# Side-chain swaps in a minibinder against YdaF

The target was the ribosomal N-acetyltransferase YdaF from Planococcaceae.

Target sequence: MPWVGFTKKVSDSIEFIEGTLKQFDDNNGFQAGIWYRGELAGVIGLHGINWANKSTSIGYWLGEGFRGKGLMTTACKAIIDYCFNELGLKRIEIRTATENHKSQAIPERLGFQKEGCTRSSEFLYDRYVDHYVFGLIKEDYNRLA

Starting binder sequence: MTLREQLSRKLNELAGIPPGPESERQFKDPLSMSAKARRSFERVKAEAAASGDYTSAYSDLFRR

Predicted structure:
């Protein structure tokens, strides 16, 4: 039944949207849509903010048809600027599965340090995956500016 | 202007997008999207899942 699949997908969107409202209301990060020529291309945001340590992690996703246009790099730079200059954070992380080379390219391009690998840190579909942890600190950001 | 709209405006400024019509902005609050835009959200989400173009922080979103 085609409408059954559609209904499930809409419900998943509602759950995501409601979660981002709570996150923002709790001063624990935010999510923003990335748009290209009036079309939604992806999402970028902060998954949570540790205010005691002044640290956060950036997450993002981009539709396949919007790759190769510099959209995510530009969006990430804006988020990084916001985190360091407006929120006053000390550290930003990006975590990616070790086999996800598309997502790894962004922190590598932006001068993050690959600080380590967390083994079997996420059960994804039918197997555990490892994550690289990419970090950028305020001092590095200041030198790159 | 809501706090989310203020954030979006600031992020566009930081991305070098000049002030202008909402349709020209790179950052928008996904929670203010029309029904058409929400359907596009699900399509683009499915594309990202199929290509693997996402951080681990969103993996739970794509498992559903």
């Amino acid at each position: 039944m085609p409408w059954v699949g559609f209904t499930k997908k809409v419900s998943d969107s509602i759950e995501f949207i409601e979660g981002t409202l709570k996150q923002f209301d709790d001063n624990n990060g935010f999510q923003a849509g990335i748009w290209y020529r009036g079309e939604l291309a992806g999402v970028i945001g902060l998954h949570g903010i540790n205010w005691a340590n002044k640290s956060t992690s950036i997450g993002y996703w981009l539709g396949e048809g919007f790759r190769g246009k510099g959209l995510m790099t530009t969006a990430c730079k804006a988020i990084i600027d916001y985190c360091f200059n407006e929120l006053g954070l000390k550290r930003i992380e990006i975590r990616t599965a070790t086999e996800n080379h598309k997502s790894q390219a962004i922190p590598e391009r932006l001068g993050f340090q690959k600080e380590g690998c967390t083994r079997s840190s996420e059960f994804l579909y039918d197997r555990y995956v490892d994550h690289y942890v990419f970090g950028l600190i305020k001092e590095d950001y200041n030198r790159l500016a | 202007m809501t706090l989310r709209e203020q954030l979006s405006r600031k992020l566009n400024e930081l991305a070098g997008i000049p002030p202008g019509p909402e349709s020209e902005r790179q950052f928008k609050d996904p929670l203010s999207m029309s029904a058409k835009a929400r359907r596009s959200f699900e399509r683009v989400k499915a594309e990202a899942a199929a290509s693997g173009d996402y951080t681990s922080a969103y993996s739970d979103l794509f498992r559903r």

All structures and binding effects described here were computed, not measured, and may be mistaken.

## Trial 1: R25L and V44L

Our model suggested that R25L with V44L greatly enhanced recognition of the target. Loop residue R25 had only grazed target W35, whereas leucine packed against L71 and T74. In helix 2, the longer L44 kept valine's contacts with target A41 and W61 and also reached L40 and F66. Both swaps plausibly improved hydrophobic packing, and the variant became the parent.

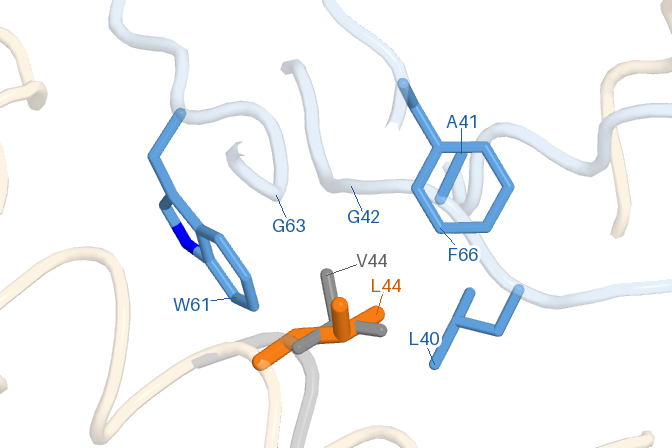
V44L beside target L40, A41, W61 and F66, with the old side chain gray, the new one orange and target residues blue. In every panel, a dashed line is a polar contact in that particular model; the text goes by what most predictions agree on, which may be fewer bonds.

## Trial 2: Q26E, F27V and D53S

Grafting these loop swaps onto the parent greatly loosened its predicted grip. E26 lost the backbone hydrogen bond to target W35, and V27 gave up phenylalanine's packing on I44, A75 and A78. Binder D53 had formed a salt bridge with target R67 and contacted K102 and S103, but serine only hydrogen-bonded to R67. The parent was retained.

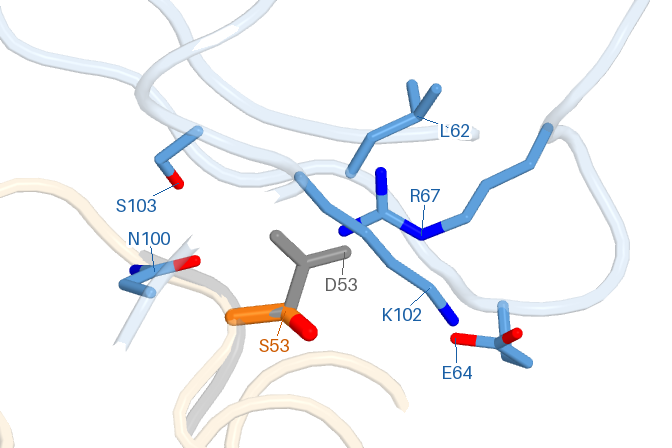
D53S with target R67, K102 and S103.

## Trial 3: L14F and F27W

Next to the parent, the L14F/F27W variant was predicted to bind far worse. L14, in helix 1, had rested on target A78, D81 and Y82, and loop residue F27 also touched A78. Enlarging both may have crowded this patch, but no reliable pose emerged to show it.

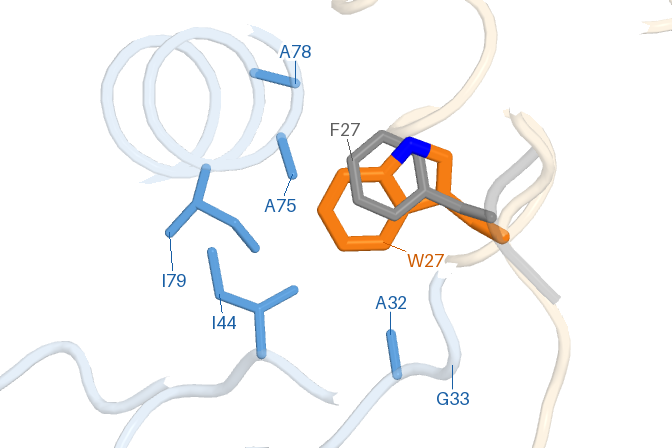
F27W with target I44, A75, A78 and I79.

## Trial 4: Q26E, M33A and D53S

Q26E, M33A and D53S together were flagged as probably looser in binding than the parent. This time E26 preserved the backbone bond to target W35. Alanine, however, lost the packing of loop residue M33 on target I17, and S53 again replaced the salt bridge to R67 with a hydrogen bond. Either loss could have mattered.

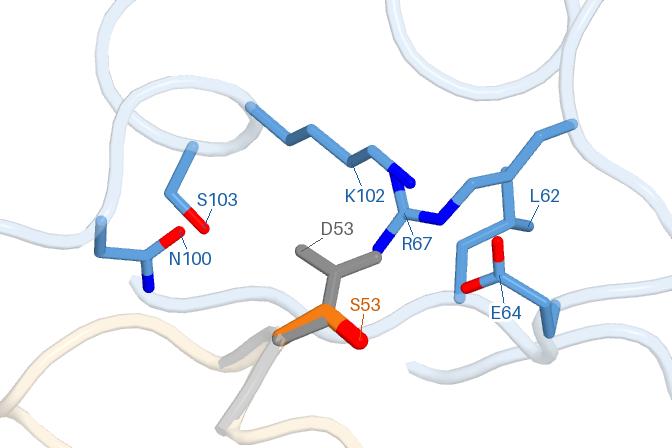
D53S near target E64, R67 and K102.

## Trial 5: P30T, D53W and R63L

The model suggested that P30T, D53W and R63L hindered recognition. In the loop, T30 traded proline's packing on target F16, Q31 and A32 for contact with W35. W53 spread across target Y60, L62, R67, M72, K102 and I106, while L63 in helix 3 gained L124 and Y125. The added packing apparently did not compensate for losing the proline's contacts or the aspartate's charge.

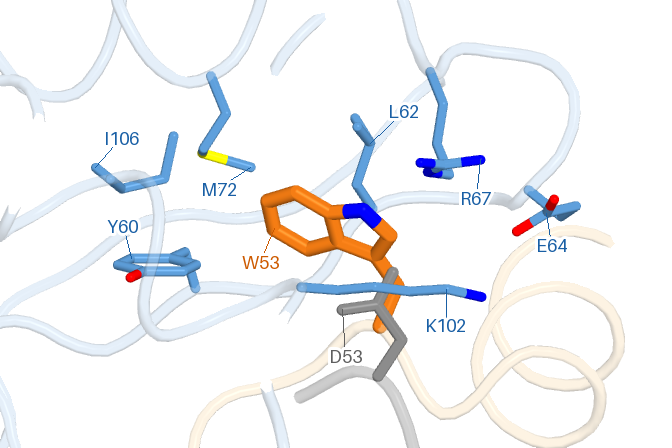
D53W among target Y60, L62, R67, M72, K102 and I106.

## Trial 6: L14F, F27L and S40W

Adding L14F, F27L and S40W to the parent weakened its computed hold. F14 extended leucine's contacts to target N85 and E86. W40, in helix 2, lay against target G38, E39 and L40, where serine had made little contact. L27 kept target A75 and gained I34 but lost I44 and A78. The contacts did not single out a cause.

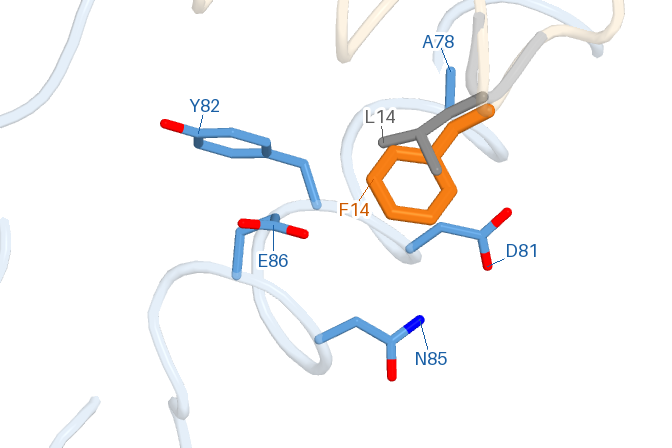
L14F with target A78, D81, Y82, N85 and E86.

## Trial 7: E24L, L25R and K28A

Compared with the parent, the E24L/L25R/K28A variant was expected to bind worse. The binder's loop shifted: L24 packed on target I34 and A75, abandoning glutamate's backbone bond and salt bridge to R37. The restored R25 left target L71 and T74 for W35 and a backbone bond to G33, contacts previously made by binder K28, while A28 made almost none. This arrangement seemed to fit less well.

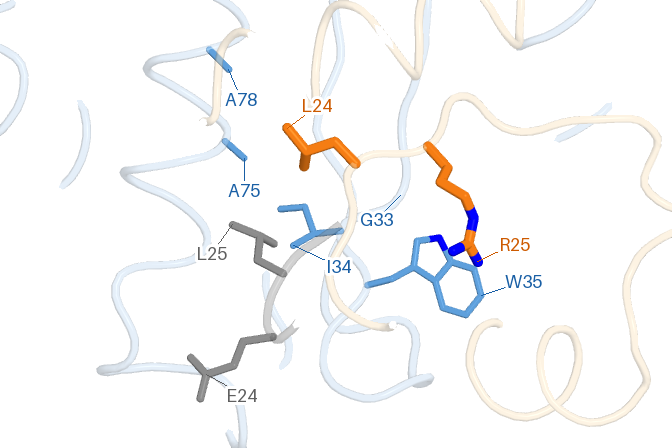
E24L and L25R near target G33, I34, W35 and A75, with the old binder overlaid on the new pose.

## Trial 8: K28G and D53S

The prediction for K28G with D53S was probably weaker binding than the parent's. G28 maintained the backbone bond to target G33 but had no side chain to lay against W35. S53 once more lacked the salt bridge to target R67. Lost packing and lost charge pairing were both plausible causes.

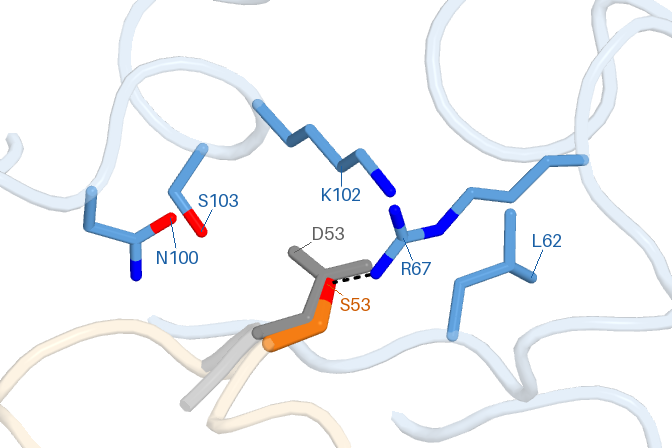
D53S beside target R67, N100, K102 and S103.

## Trial 9: F27V, Y54L and T55I

According to the model, F27V, Y54L and T55I impaired recognition. V27 retained only target A75. In the loop before helix 3, L54 still packed on target W61 but lost the backbone bond to N100. T55 had bonded to the backbone of target Y60 through both its main chain and its hydroxyl. Isoleucine, which has no hydroxyl, made neither bond, perhaps unseating this segment.

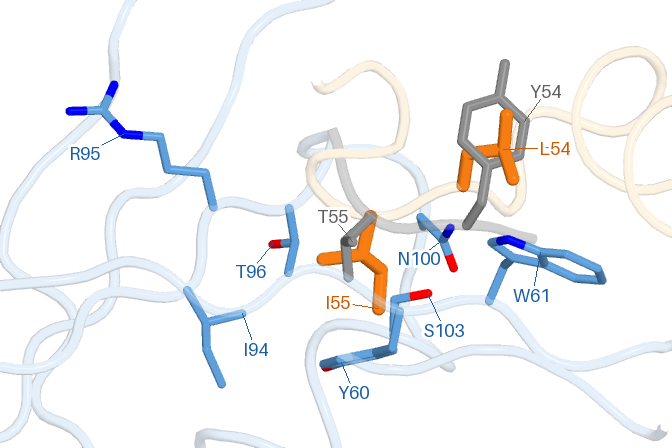
T55I and Y54L with target Y60, W61, N100 and S103.

## Trial 10: L25E, S40L and F41W

Introducing L25E, S40L and F41W sharply loosened the predicted grip, and no trustworthy pose was obtained. Glutamate put a charge where leucine had packed on target L71 and T74. In helix 2, leucine replaced a scarcely engaged serine, and tryptophan may have been too large for the space F41 filled against target D12, S13, F16, L40 and W61.

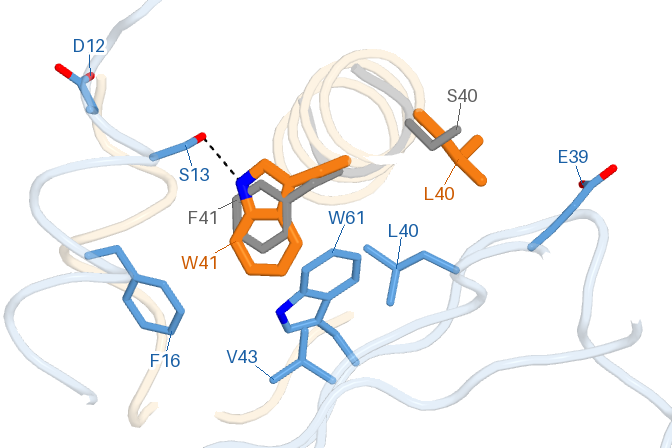
F41W and S40L with target S13, F16, L40 and W61.

## Trial 11: E22L, E24W and S59Y

Relative to the parent, the E22L/E24W/S59Y variant bound worse in the model. Loop position 22 made no lasting contact as either residue. W24 kept the backbone bond to target R37 but lost the salt bridge and the packing on Y36. In helix 3, Y59 packed on target E122 and L124 in place of serine's hydrogen bond to E122, possibly a poor exchange beside a carboxylate.

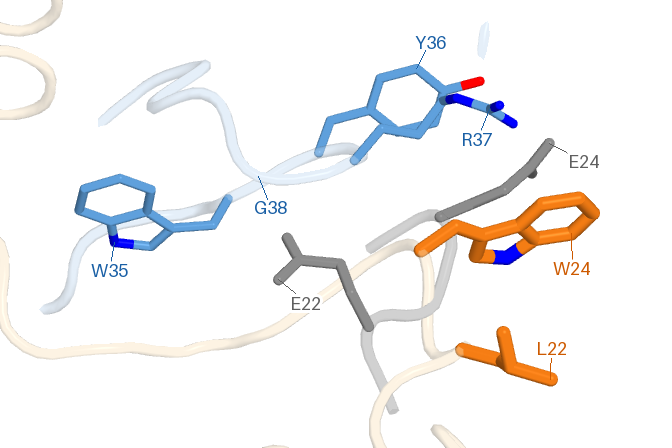
E24W and E22L near target Y36 and R37.

## Trial 12: R4Y and S23Y

R4Y with S23Y was judged probably indistinguishable from the parent in predicted binding. R4 had packed on target L21 and F24 and bonded to the T20 backbone, whereas Y4 packed on A32 and bonded to the Q31 backbone. Helix 1 shifted, with gains and losses that may have cancelled, and loop residue Y23 found no steady partner. Neither swap was kept.

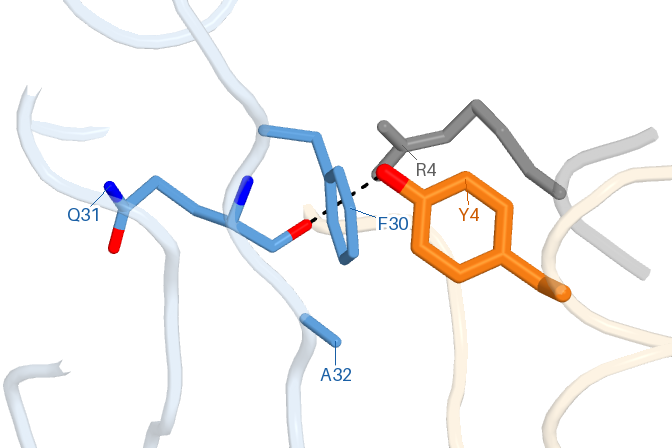
R4Y with target F30, Q31 and A32, with the old binder overlaid on the new pose.

## Trial 13: L11I, P30R and T55V

Our model suggested that L11I, P30R and T55V severely hindered recognition. With no dependable pose, only the parent offered clues. Isoleucine changed the shape of a helix 1 residue packed on target I79 and Y82, arginine replaced the rigid proline lying on F16, Q31 and A32, and valine removed the hydroxyl that bonded to Y60.

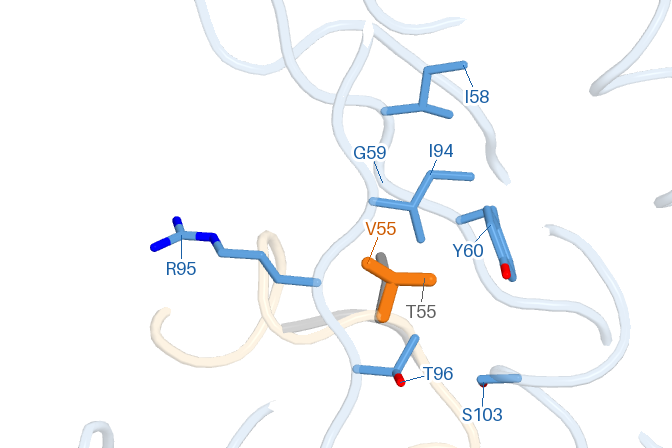
T55V with target G59, Y60 and R95.

## Trial 14: L3R, S40Q and A57D

Grafting L3R, S40Q and A57D onto the parent improved its predicted grip. R3, in helix 1, packed on target F24 as leucine had. Q40 was long enough to pack on target L40 and hydrogen-bond to its backbone. Loop residue D57 kept alanine's contact with target H47 while adding a hydrogen bond to S57 and a salt bridge with R95. These well-matched polar groups offered a likely explanation, and all three swaps passed into the new parent.

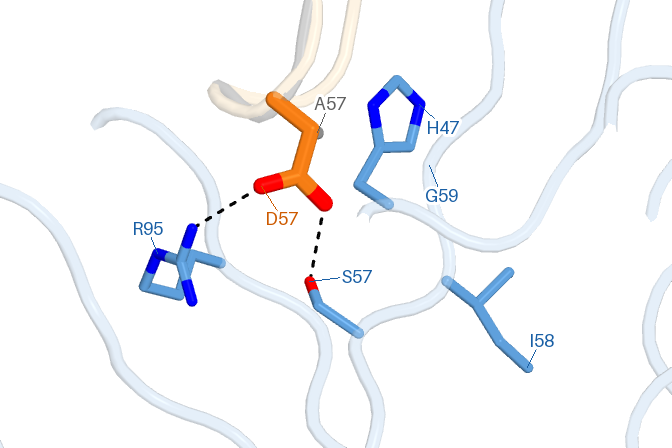
A57D with target H47, S57 and R95.

## Trial 15: P30S and R38W

Against this parent, the P30S/R38W variant was predicted to bind far worse. S30 bonded to the backbone of target G33 but surrendered proline's packing on F16, T20, Q31 and A32. In helix 2, W38 added target I14 and I17 to arginine's contact with S13, while binder E42 lost its bond to the S13 backbone. Removing the proline may also have made the loop more flexible.

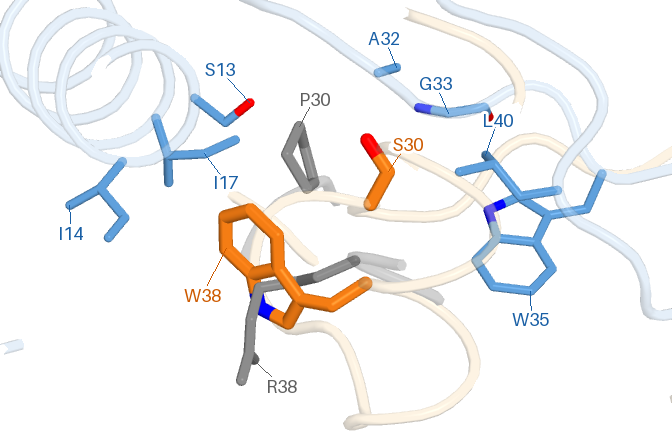
P30S and R38W with target S13, I14, I17, A32 and G33.

## Trial 16: E24F and F62L

E24F with F62L was flagged as probably binding no differently from the parent. F24 gave up the bonds to target R37 and packed on Y36, K69 and L71, while binder residues 21 to 23 formed backbone bonds to R37 and G38, perhaps compensating. In helix 3, L62 still packed on target W61, though without the backbone bond to Y125. The parent stayed unchanged.

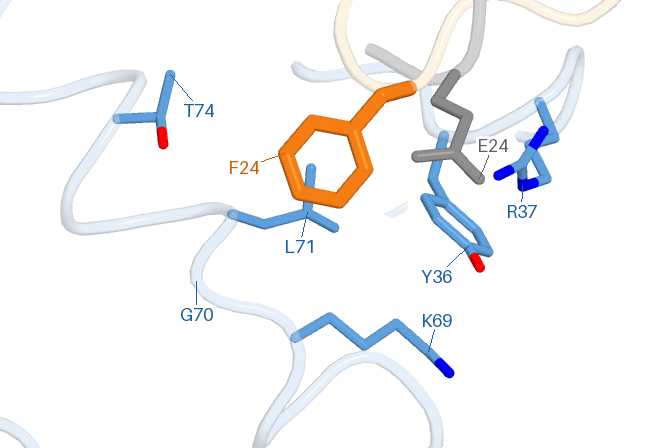
E24F with target Y36, R37, K69 and L71.

## Trial 17: P21E, Q26H and D53S

The model indicated that P21E, Q26H and D53S strongly impaired recognition. Loop position 21 had no stable target contact before or after, and H26 added packing on target W35 to the existing backbone bond. The clearest loss was at S53, which only brushed target R67. Every variant lacking D53 had fared worse, although none changed it alone.

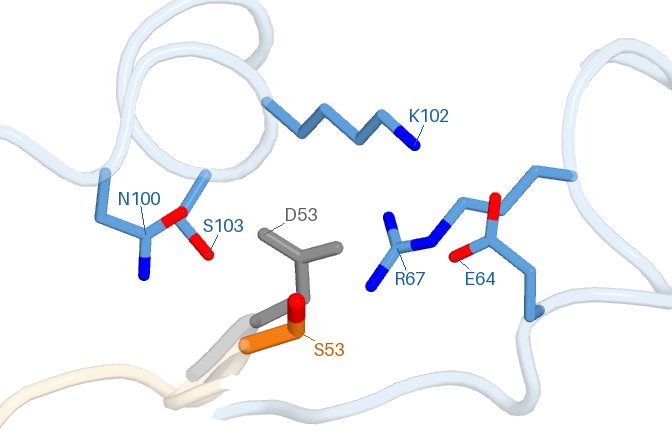
D53S near target R67, N100, K102 and S103.

## Trial 18: P21E, E24L and F27V

Adding P21E, E24L and F27V to the parent tightened its computed hold. E21 remained without a steady partner, but the loop settled into a new position. L24 left target R37, packed on T74 and A75, and took over the backbone bond to W35, while binder Q26 bonded to G33. V27 moved from phenylalanine's site around target A75 and A78 to F30 and A32. E24L and F27V had each appeared in weaker variants, so they may have worked jointly, with leucine covering part of the vacated surface. All three swaps were kept.

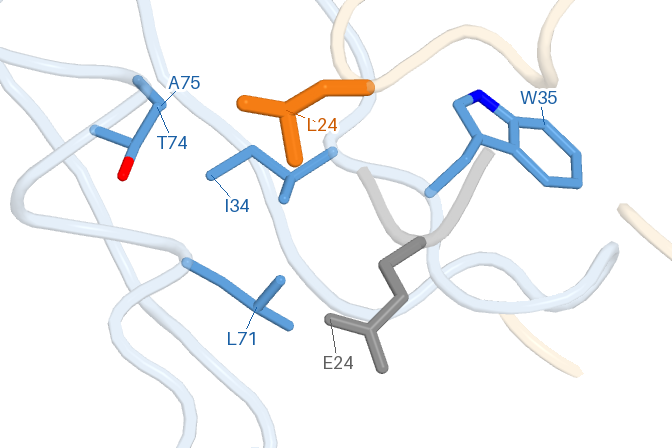
E24L with target W35, T74 and A75, with the old binder overlaid on the new pose.

## The final design

The trial 18 variant was the best overall, with a confidently modelled interface and far better predicted binding than the start. It carried L3R, P21E, E24L, R25L, F27V, S40Q, V44L and A57D.

Final binder sequence: MTRREQLSRKLNELAGIPPGEESLLQVKDPLSMSAKARRQFERLKAEAAASGDYTSDYSDLFRR

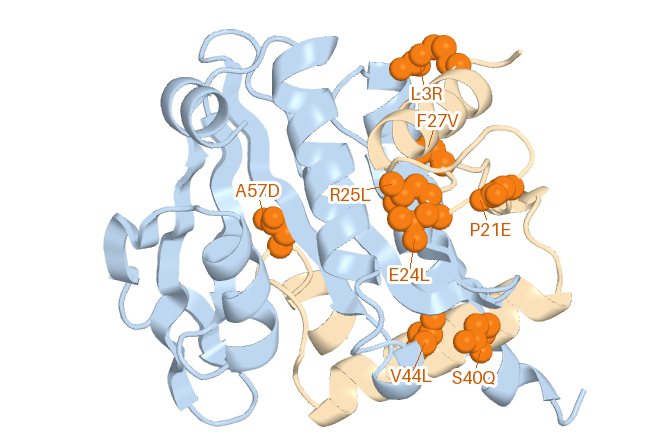
The final complex, with the target pale blue, the binder pale orange and side chains that differ from the start as orange spheres.

## What the target wants from a binder

The predictions favored moderately sized hydrophobic side chains along much of the interface. Binder L7, L11 and L14 covered the target surface around Y82, while F41 and L44 packed on L40 and W61. Between those helices, L24, L25 and V27 suited target T74, A75, F30 and A32, with P30 retained and the loop backbone bonded to G33 and W35.

Elsewhere they favored matched polar groups: aspartates at binder positions 53 and 57 facing target R67 and R95, the T55 hydroxyl at the Y60 backbone, and Q40 at the L40 backbone. Binder Y58 lay against target H47 and W61 throughout, although it was never varied.

The predictions argued against replacing binder P30, D53 or T55, placing a charge at position 25, or enlarging positions 14 and 41. Extra aromatic contact alone was no guarantee of improvement. Because every trial combined swaps, these preferences remain inferences about individual positions.